# Side-chain swaps in a minibinder against a DUF2508 family protein

The target is a DUF2508 family protein from Bacillaceae.

Target sequence: MLFKRKGYLRKQADQSLLQTLHELKDVWNKQKEIVERSVEPSGAVLAKLKVDEAKYFFLLKEAKRRKIRMG

Starting binder sequence: MSLEEMVDEIVDTAAKELGNPELAKAFKKKAKEYAKKYKGGENPEEALIDIFAEALMDIPSPDPLAGLEFLDVVVEVLFSRQ

The predicted pose of the binder on its target:
């Protein structure tokens, strides 16, 4: 059950991008905390950290390229 | 199996699931470039995660949310291979 966002107005696309960026930052920060509290984090935990980080910085780069005001 | 061959297999599987052939082509090209020069550890799973993360950062993406979704599916496919 997937909601596709094709056809949304540019303003709605910008808001969705900013909301997703905030969510990715929170997810990345929470994963960093899990790793910091772990004695020997599993390969899966470390992989998720790398993926979360990549997603956040990827979207951040796109937001900057679009010159979206973020704060 | 080489990292490049694993990239081909995993990205092709993800592309079939998402139906975005232009994104898949761009992602695979970048991932294969990183796989060729990868010099990290010997664990293929860790290597492929690094490779896919770098590929995401380096693709031209007119729809960035599609890029995020594609990485999610690629990672899911990777872990399903066991």
């Amino acid at each position: 059950m997937l909601f596709k966002r094709k056809g949304y107005l540019r303003k709605q696309a910008d808001q969705s991008l900013l909301q997703t960026l905030h969510e990715l930052k929170d997810v990345w920060n929470k994963q960093k905390e899990i790793v910091e509290r772990s004695v020997e984090p599993s390969g899966a935990v470390l992989a998720k950290l790398k993926v979360d980080e990549a997603k956040y910085f990827f979207l951040l780069k796109e937001a900057k390229r679009r010159k979206i005001r973020m704060g | 199996m080489s990292l490049e061959e694993m990239v081909d297999e995993i990205v092709d599987t993800a592309a079939k699931e998402l139906g975005n052939p232009e994104l898949a082509k761009a992602f695979k090209k970048k991932a294969k470039e990183y796989a060729k020069k990868y010099k990290g550890g010997e664990n293929p799973e860790e290597a492929l995660i690094d490779i896919f993360a770098e590929a995401l950062m380096d693709i031209p993406s007119p729809d960035p949310l599609a890029g995020l979704e594609f990485l999610d599916v690629v990672v899911e496919v990777l872990f399903s291979r066991q």

All structures and binding outcomes here come from computation, and none is measured.

## 1. I49V and I59L

Binder I49, in helix 3, rests against target A47, K50 and V51, while the binder's loop residue I59 grazes target F58. With I49V and I59L, the variant is predicted to bind about as well as the start, which remains the running best. V49 loses target V51 and L59 stays marginal, suggesting that position 49 need not reach V51.

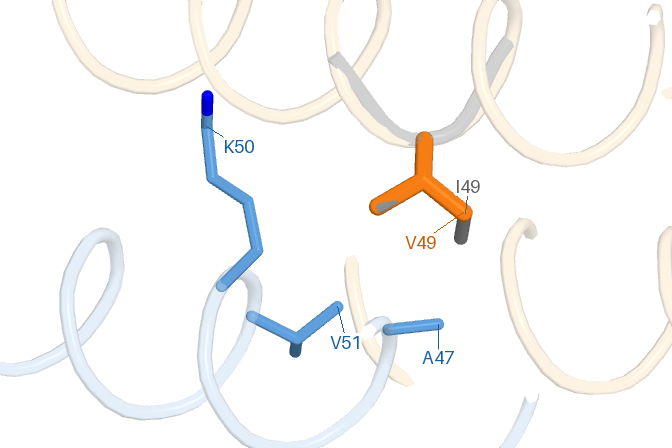
I49V beside target A47, K50 and V51, with the old side chain gray, the new one orange and target residues blue. These views use one predicted model apiece and draw its polar contacts as dashes; the text goes by what most predictions agree on, which may be fewer bonds.

## 2. I49N

I49N puts a polar amide in place of the isoleucine lying against target A47, K50 and V51. Predicted binding is essentially unchanged, and the swap is not kept. N49 touches only A47 and hydrogen-bonds to its backbone, which may offset the lost nonpolar contact.

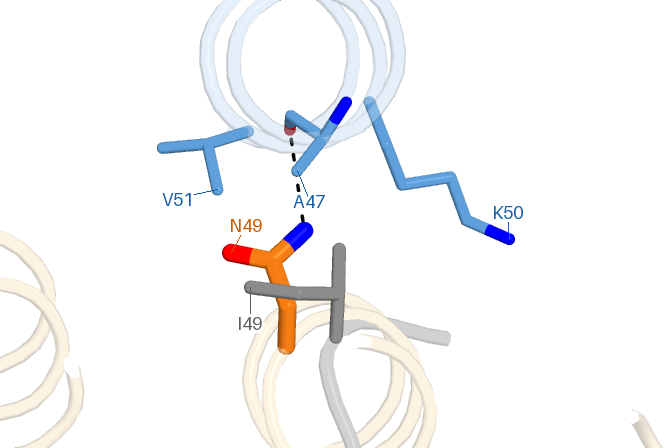
I49N with target A47, K50 and V51.

## 3. L56I

L56I alters a helix 3 leucine that lies against target K55 and F58. This variant is expected to be a weaker binder than the running best. I56 keeps F58 but loses K55, probably because branching closer to the backbone changes the side chain's reach, even though its size is the same.

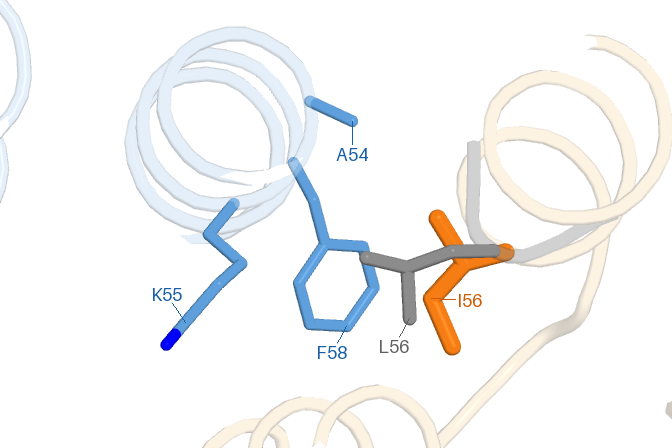
L56I with target A54, K55 and F58.

## 4. L56Y and L68M

L56Y replaces the same leucine on target K55 and F58, and L68M replaces a helix 4 leucine seated among target L24, K55, F58 and L59. The pair is predicted to bind worse. Y56 adds target A54, and binder F79 reaches target A44 and A47. However, M68 loses target F58, binder M57 loses target F57 and F58, and binder I49 loses target V51. Poorer coverage of F58 may be the cost, though neither swap is isolated.

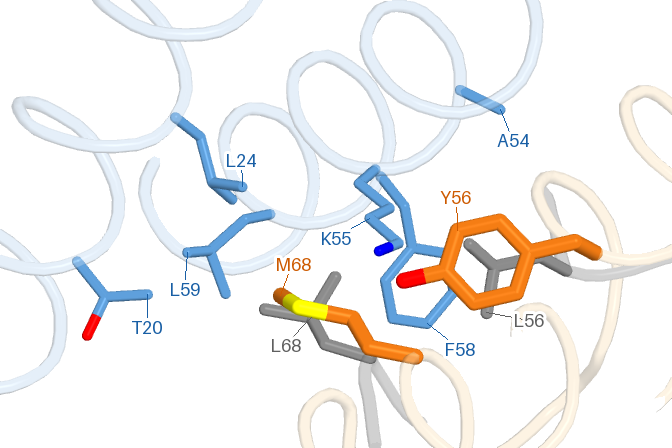
L56Y and L68M with target T20, L24, A54, K55, F58 and L59.

## 5. I49T, D50F, L56I and L71F

In helix 3, I49T changes the contact with target A47, K50 and V51, D50F a faint one with K50, and L56I the one with K55 and F58. In helix 4, L71F replaces a leucine on target V51 and K55. The result is expected to be a weaker binder.

Target K50 gains contact with F50 and a salt bridge to binder E54, and binder L65 reaches target L59. Yet T49, I56 and F71 each touch less of the target, and binder M57 leaves target F57 and F58. L56I, already unfavorable alone, plausibly contributes.

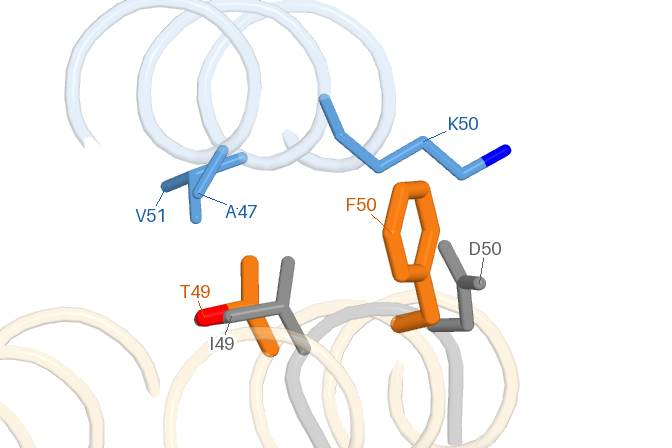
I49T and D50F with target A47, K50 and V51.

## 6. M57A and L68R

M57A shortens a helix 3 methionine that covers target F57 and F58 and makes a backbone hydrogen bond to target K61. L68R puts a charge where leucine meets target L24, K55, F58 and L59. The variant is predicted to bind far worse, and the modelled complex is too uncertain to read contacts from. Burying arginine in a largely nonpolar patch beside a lysine is a likely penalty, as is stripping cover from the aromatic rings.

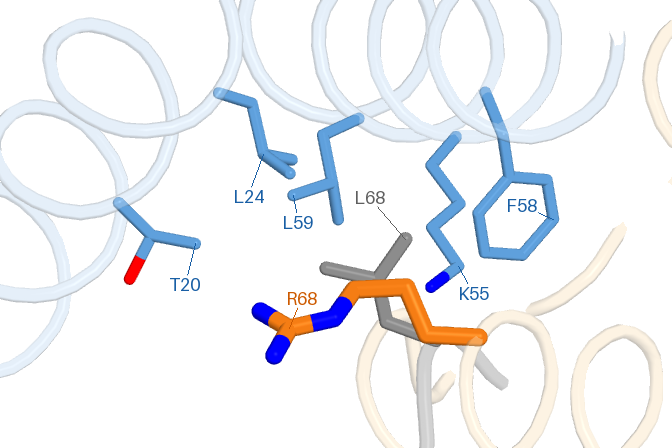
L68R with target T20, L24, K55, F58 and L59.

## 7. A53T

A53T enlarges a helix 3 alanine that only skims target K50 and A54. This variant is predicted to bind better and becomes the running best. T53 sits against target V51 and A54, so its small, branched side chain appears to fill space that alanine leaves open.

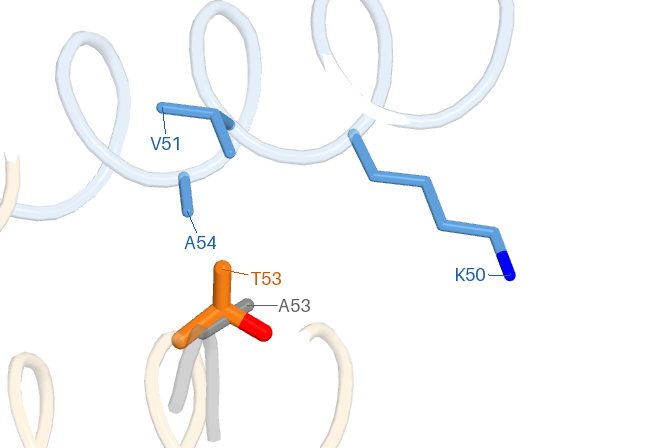
A53T with target K50, V51 and A54.

## 8. E45F and P60E

E45F in helix 3 and P60E in the following loop both replace residues with no consistent target contact. Together they are expected to give a stronger binder, and both join A53T in the running best. F45 lies on target A47, E60 stays off the interface, and binder P62 recovers the backbone hydrogen bond to target R66 seen at the start. The ring may help by extending the nonpolar interface, but the loop swap could also contribute.

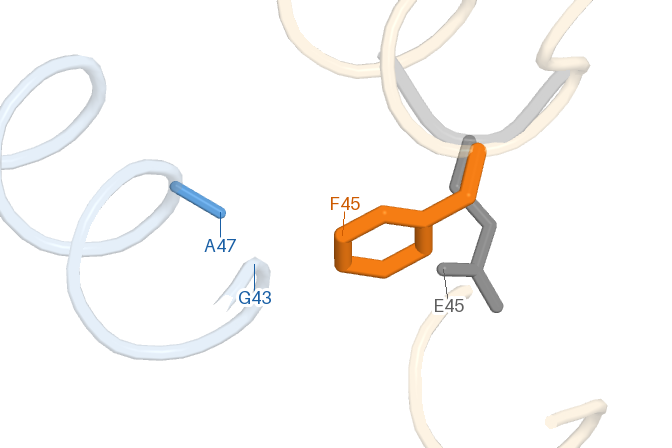
E45F with target G43 and A47.

## 9. I49N, E54R, S61T and G67A

I49N again replaces the isoleucine on target A47, K50 and V51, and S61T changes a loop serine that brushes target E62. E54R in helix 3 and G67A in helix 4 alter residues without a regular target partner. The combination is predicted to bind better, and all four swaps carry forward.

N49 hydrogen-bonds to the backbone of target A47, while R54 makes no lasting contact. A67 and binder I59 now meet target F58, T61 grazes it, and binder F45 extends to target A44. Closer enclosure of F58 is a plausible reason, and alanine also favors a helix more than glycine does, but no single swap can take the credit.

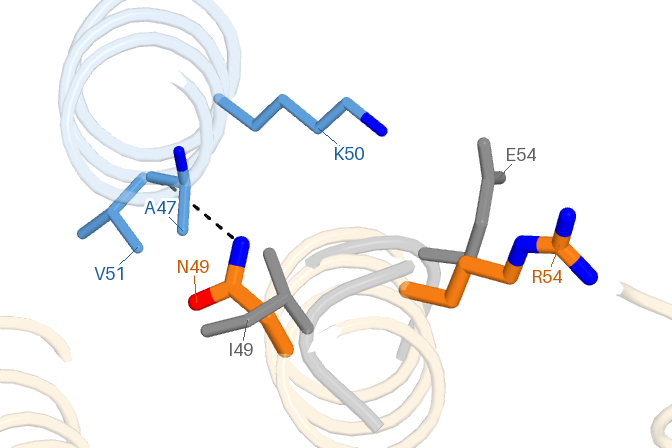
I49N and E54R with target A47, K50 and V51.

## 10. D72R

D72R reverses the charge of a helix 4 aspartate that forms a salt bridge with target K55. The variant is expected to bind comparably, so the running best stands. R72 has only a glancing contact with K55. The salt bridge apparently adds little, perhaps because water competes for both charges.

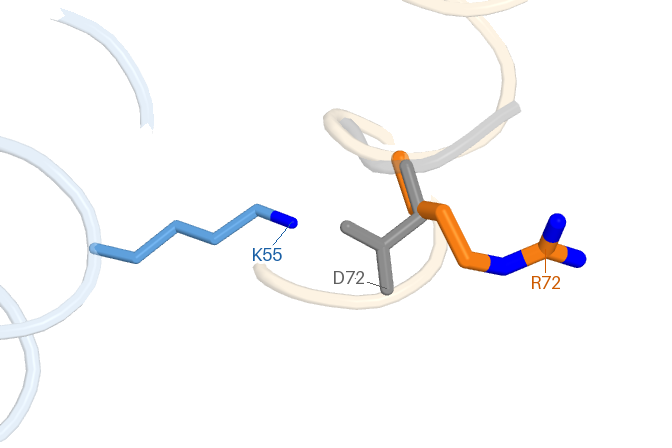
D72R with target K55.

## 11. M57I and E69Q

M57I replaces the methionine that now spans target A54, F57 and F58, while E69Q neutralizes a helix 4 glutamate outside the interface. Predicted binding holds about level, and neither swap is kept. I57 retains target A54 and the backbone hydrogen bond to K61 but loses both rings. Those ring contacts seem dispensable here, possibly because other binder residues now surround F58.

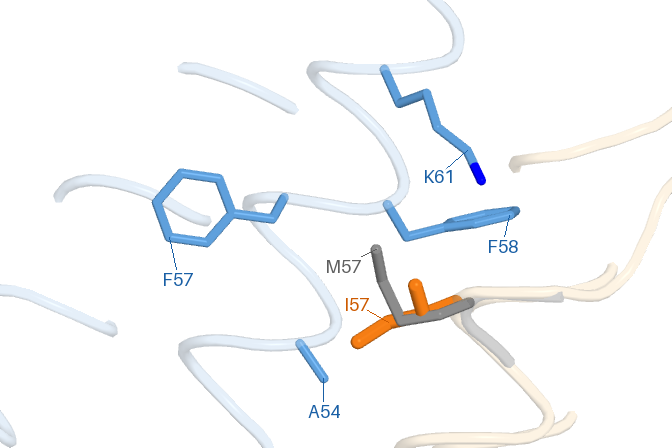
M57I with target A54, F57, F58 and K61.

## 12. T53F, M57K, L65W and A67L

T53F enlarges the threonine on target V51 and A54, and M57K brings a charge to target A54, F57 and F58. In helix 4, L65W adds bulk against target T20 and L59, and A67L does so against F58. A far weaker binder is expected, and no reliable arrangement of the complex emerges. Crowding at closely fitted positions is a reasonable guess, but there are no contacts to confirm it.

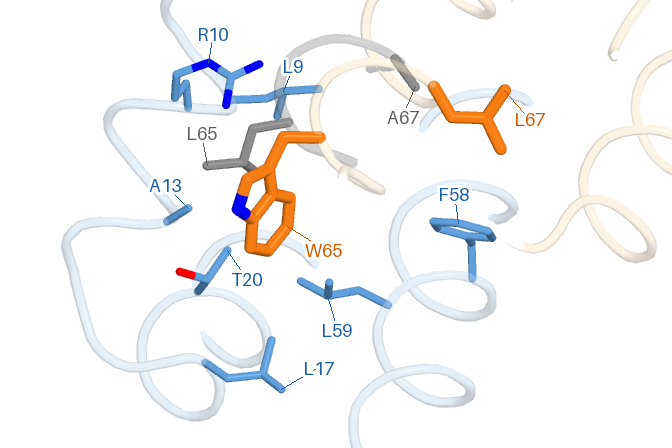
L65W and A67L with target residues including L17, T20, F58 and L59.

## 13. L56F, I59L, D72W and V75F

L56F changes the leucine on target K55 and F58, and I59L the loop contact with F58. In helix 4, D72W removes the salt bridge to target K55, and V75F enlarges a valine on target V51. This variant is predicted to bind far worse and cannot be placed dependably on the target. Since I59L and loss of the salt bridge are tolerated in earlier variants, the bulk of the new aromatic rings is the likelier cause.

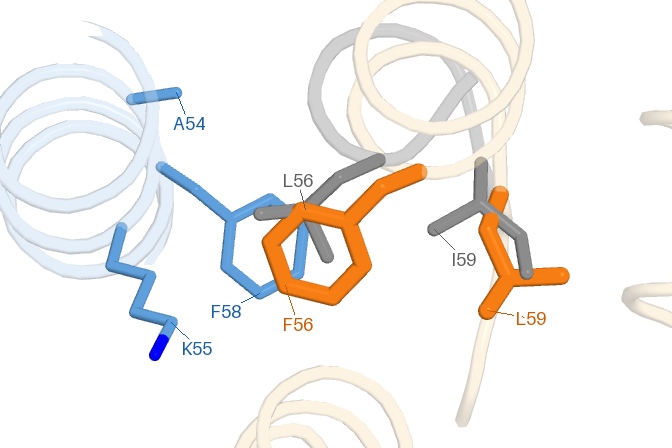
L56F and I59L with target A54, K55 and F58.

## 14. T61S and P64L

T61S restores serine where the loop skims target F58, and P64L replaces a helix 4 proline nestled against target F58, L59 and E62. The pair is expected to make a much weaker binder. L64 keeps the proline's partners, but S61 leaves the interface, binder L65 loses target L59, and distant binder F45 loses target A44 and A47. Proline's rigid backbone may set the start of helix 4 and thus the binder's seating, although its effect is not separated from that of T61S.

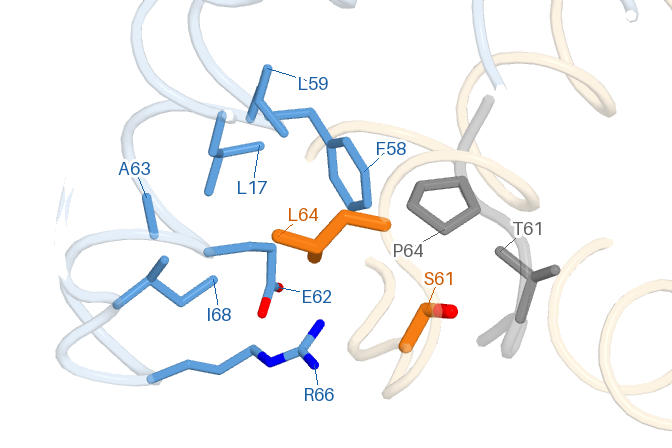
P64L and T61S with target residues including F58, L59, E62 and R66.

## 15. F45Q, L56V, A67Q and D72Y

F45Q removes the ring on target A44 and A47, and L56V shortens the leucine on target K55 and F58. A67Q puts a longer, polar group beside target F58, and D72Y replaces the salt-bridge partner of K55. Binding is predicted to be far worse, with no trustworthy model of the complex. Lost nonpolar contact and crowding near F58 could both matter, and valine shares the early branching of the unfavorable L56I.

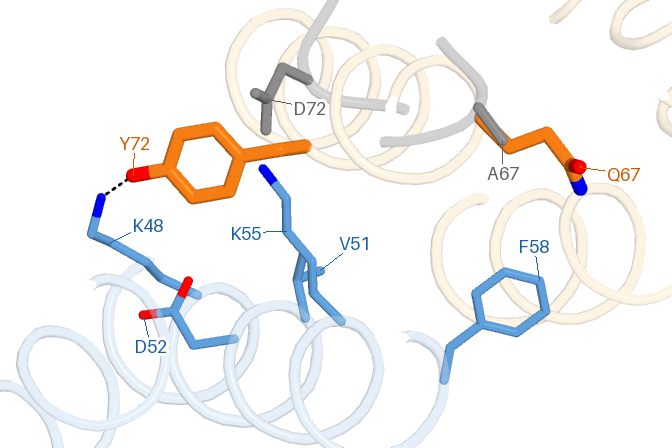
D72Y and A67Q with target K48, V51, D52, K55 and F58.

## 16. M57Y

M57Y sets an aromatic ring where methionine meets target A54, F57 and F58. The variant is predicted to bind about as well as the running best and is not adopted. Y57 keeps both rings and the backbone hydrogen bond to target K61, and trades A54 for added contact with K61, apparently an even exchange.

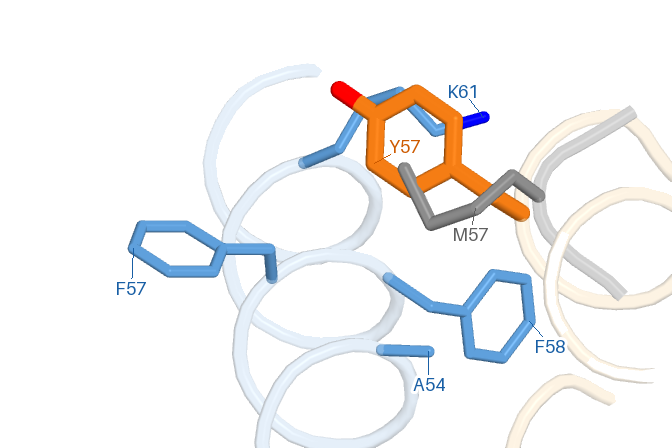
M57Y with target A54, F57, F58 and K61.

## 17. E9S, T53A, M57I and L71F

E9S alters a helix 1 residue outside the interface, and T53A reverts the threonine on target V51 and A54. M57I changes the contact with target A54, F57 and F58, and L71F the one with K55. Little change in binding is expected, and the running best stays.

A53 only grazes target K50 and A54, I57 loses the rings, and binder F45 loses target A44. Meanwhile F71 adds target V51, and binder D50 and T61 settle against target K50 and F58, respectively. These gains may compensate, with F71 perhaps covering V51 in place of threonine.

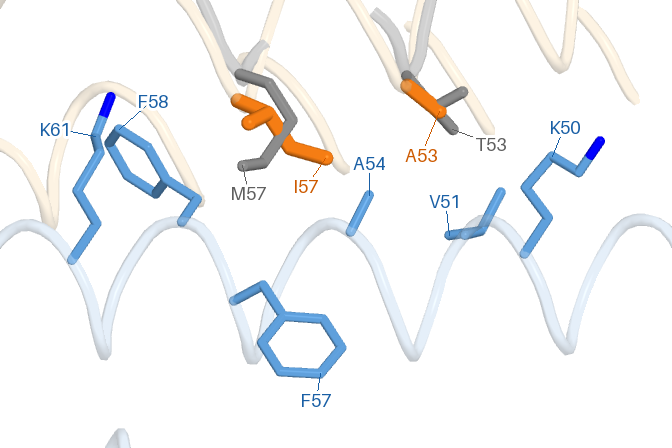
M57I and T53A with target K50, V51, A54, F57, F58 and K61.

## The best design and what the target favors

Variant 9 is the overall best and is predicted to bind far better than the start, with a confidently modelled interface. It carries E45F, I49N, A53T, E54R, P60E, S61T and G67A.

Final binder sequence: MSLEEMVDEIVDTAAKELGNPELAKAFKKKAKEYAKKYKGGENPFEALNDIFTRALMDIETPDPLAALEFLDVVVEVLFSRQ

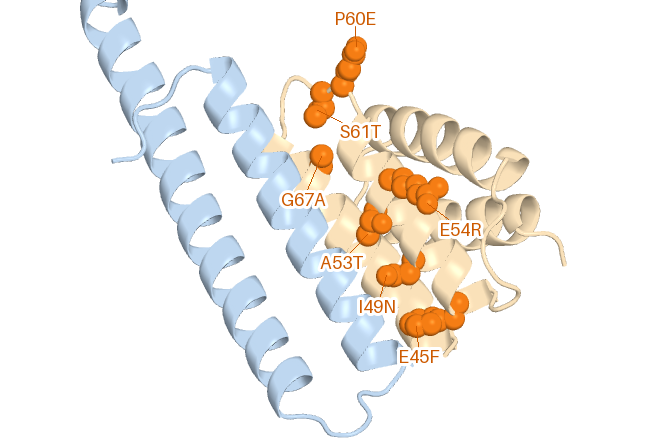
The final complex, with the target pale blue, the binder pale orange and side chains that differ from the start as orange spheres.

The predictions favor a close, mostly nonpolar fit around target F58 and neighboring K55 and L59, supplied by binder L56, I59, P64, L65, A67 and L68. The clearest preference is for leucine at 56, while support for proline at 64, alanine at 67 and leucine at 68 comes from combined swaps. Farther along the target helix, threonine at binder position 53 helps cover target V51 and A54, though other swaps can make up for it. Phenylalanine at 45 appears to suit target A44 and A47.

Other binder positions are more permissive: 49 accepts isoleucine, valine or asparagine, 57 accepts methionine, isoleucine or tyrosine, and 72 can do without its salt bridge. The predictions disfavor early branching at 56 and combinations that put a charge at 68, remove the proline at 64, or load several bulky side chains into positions such as 53, 65, 67 and 75.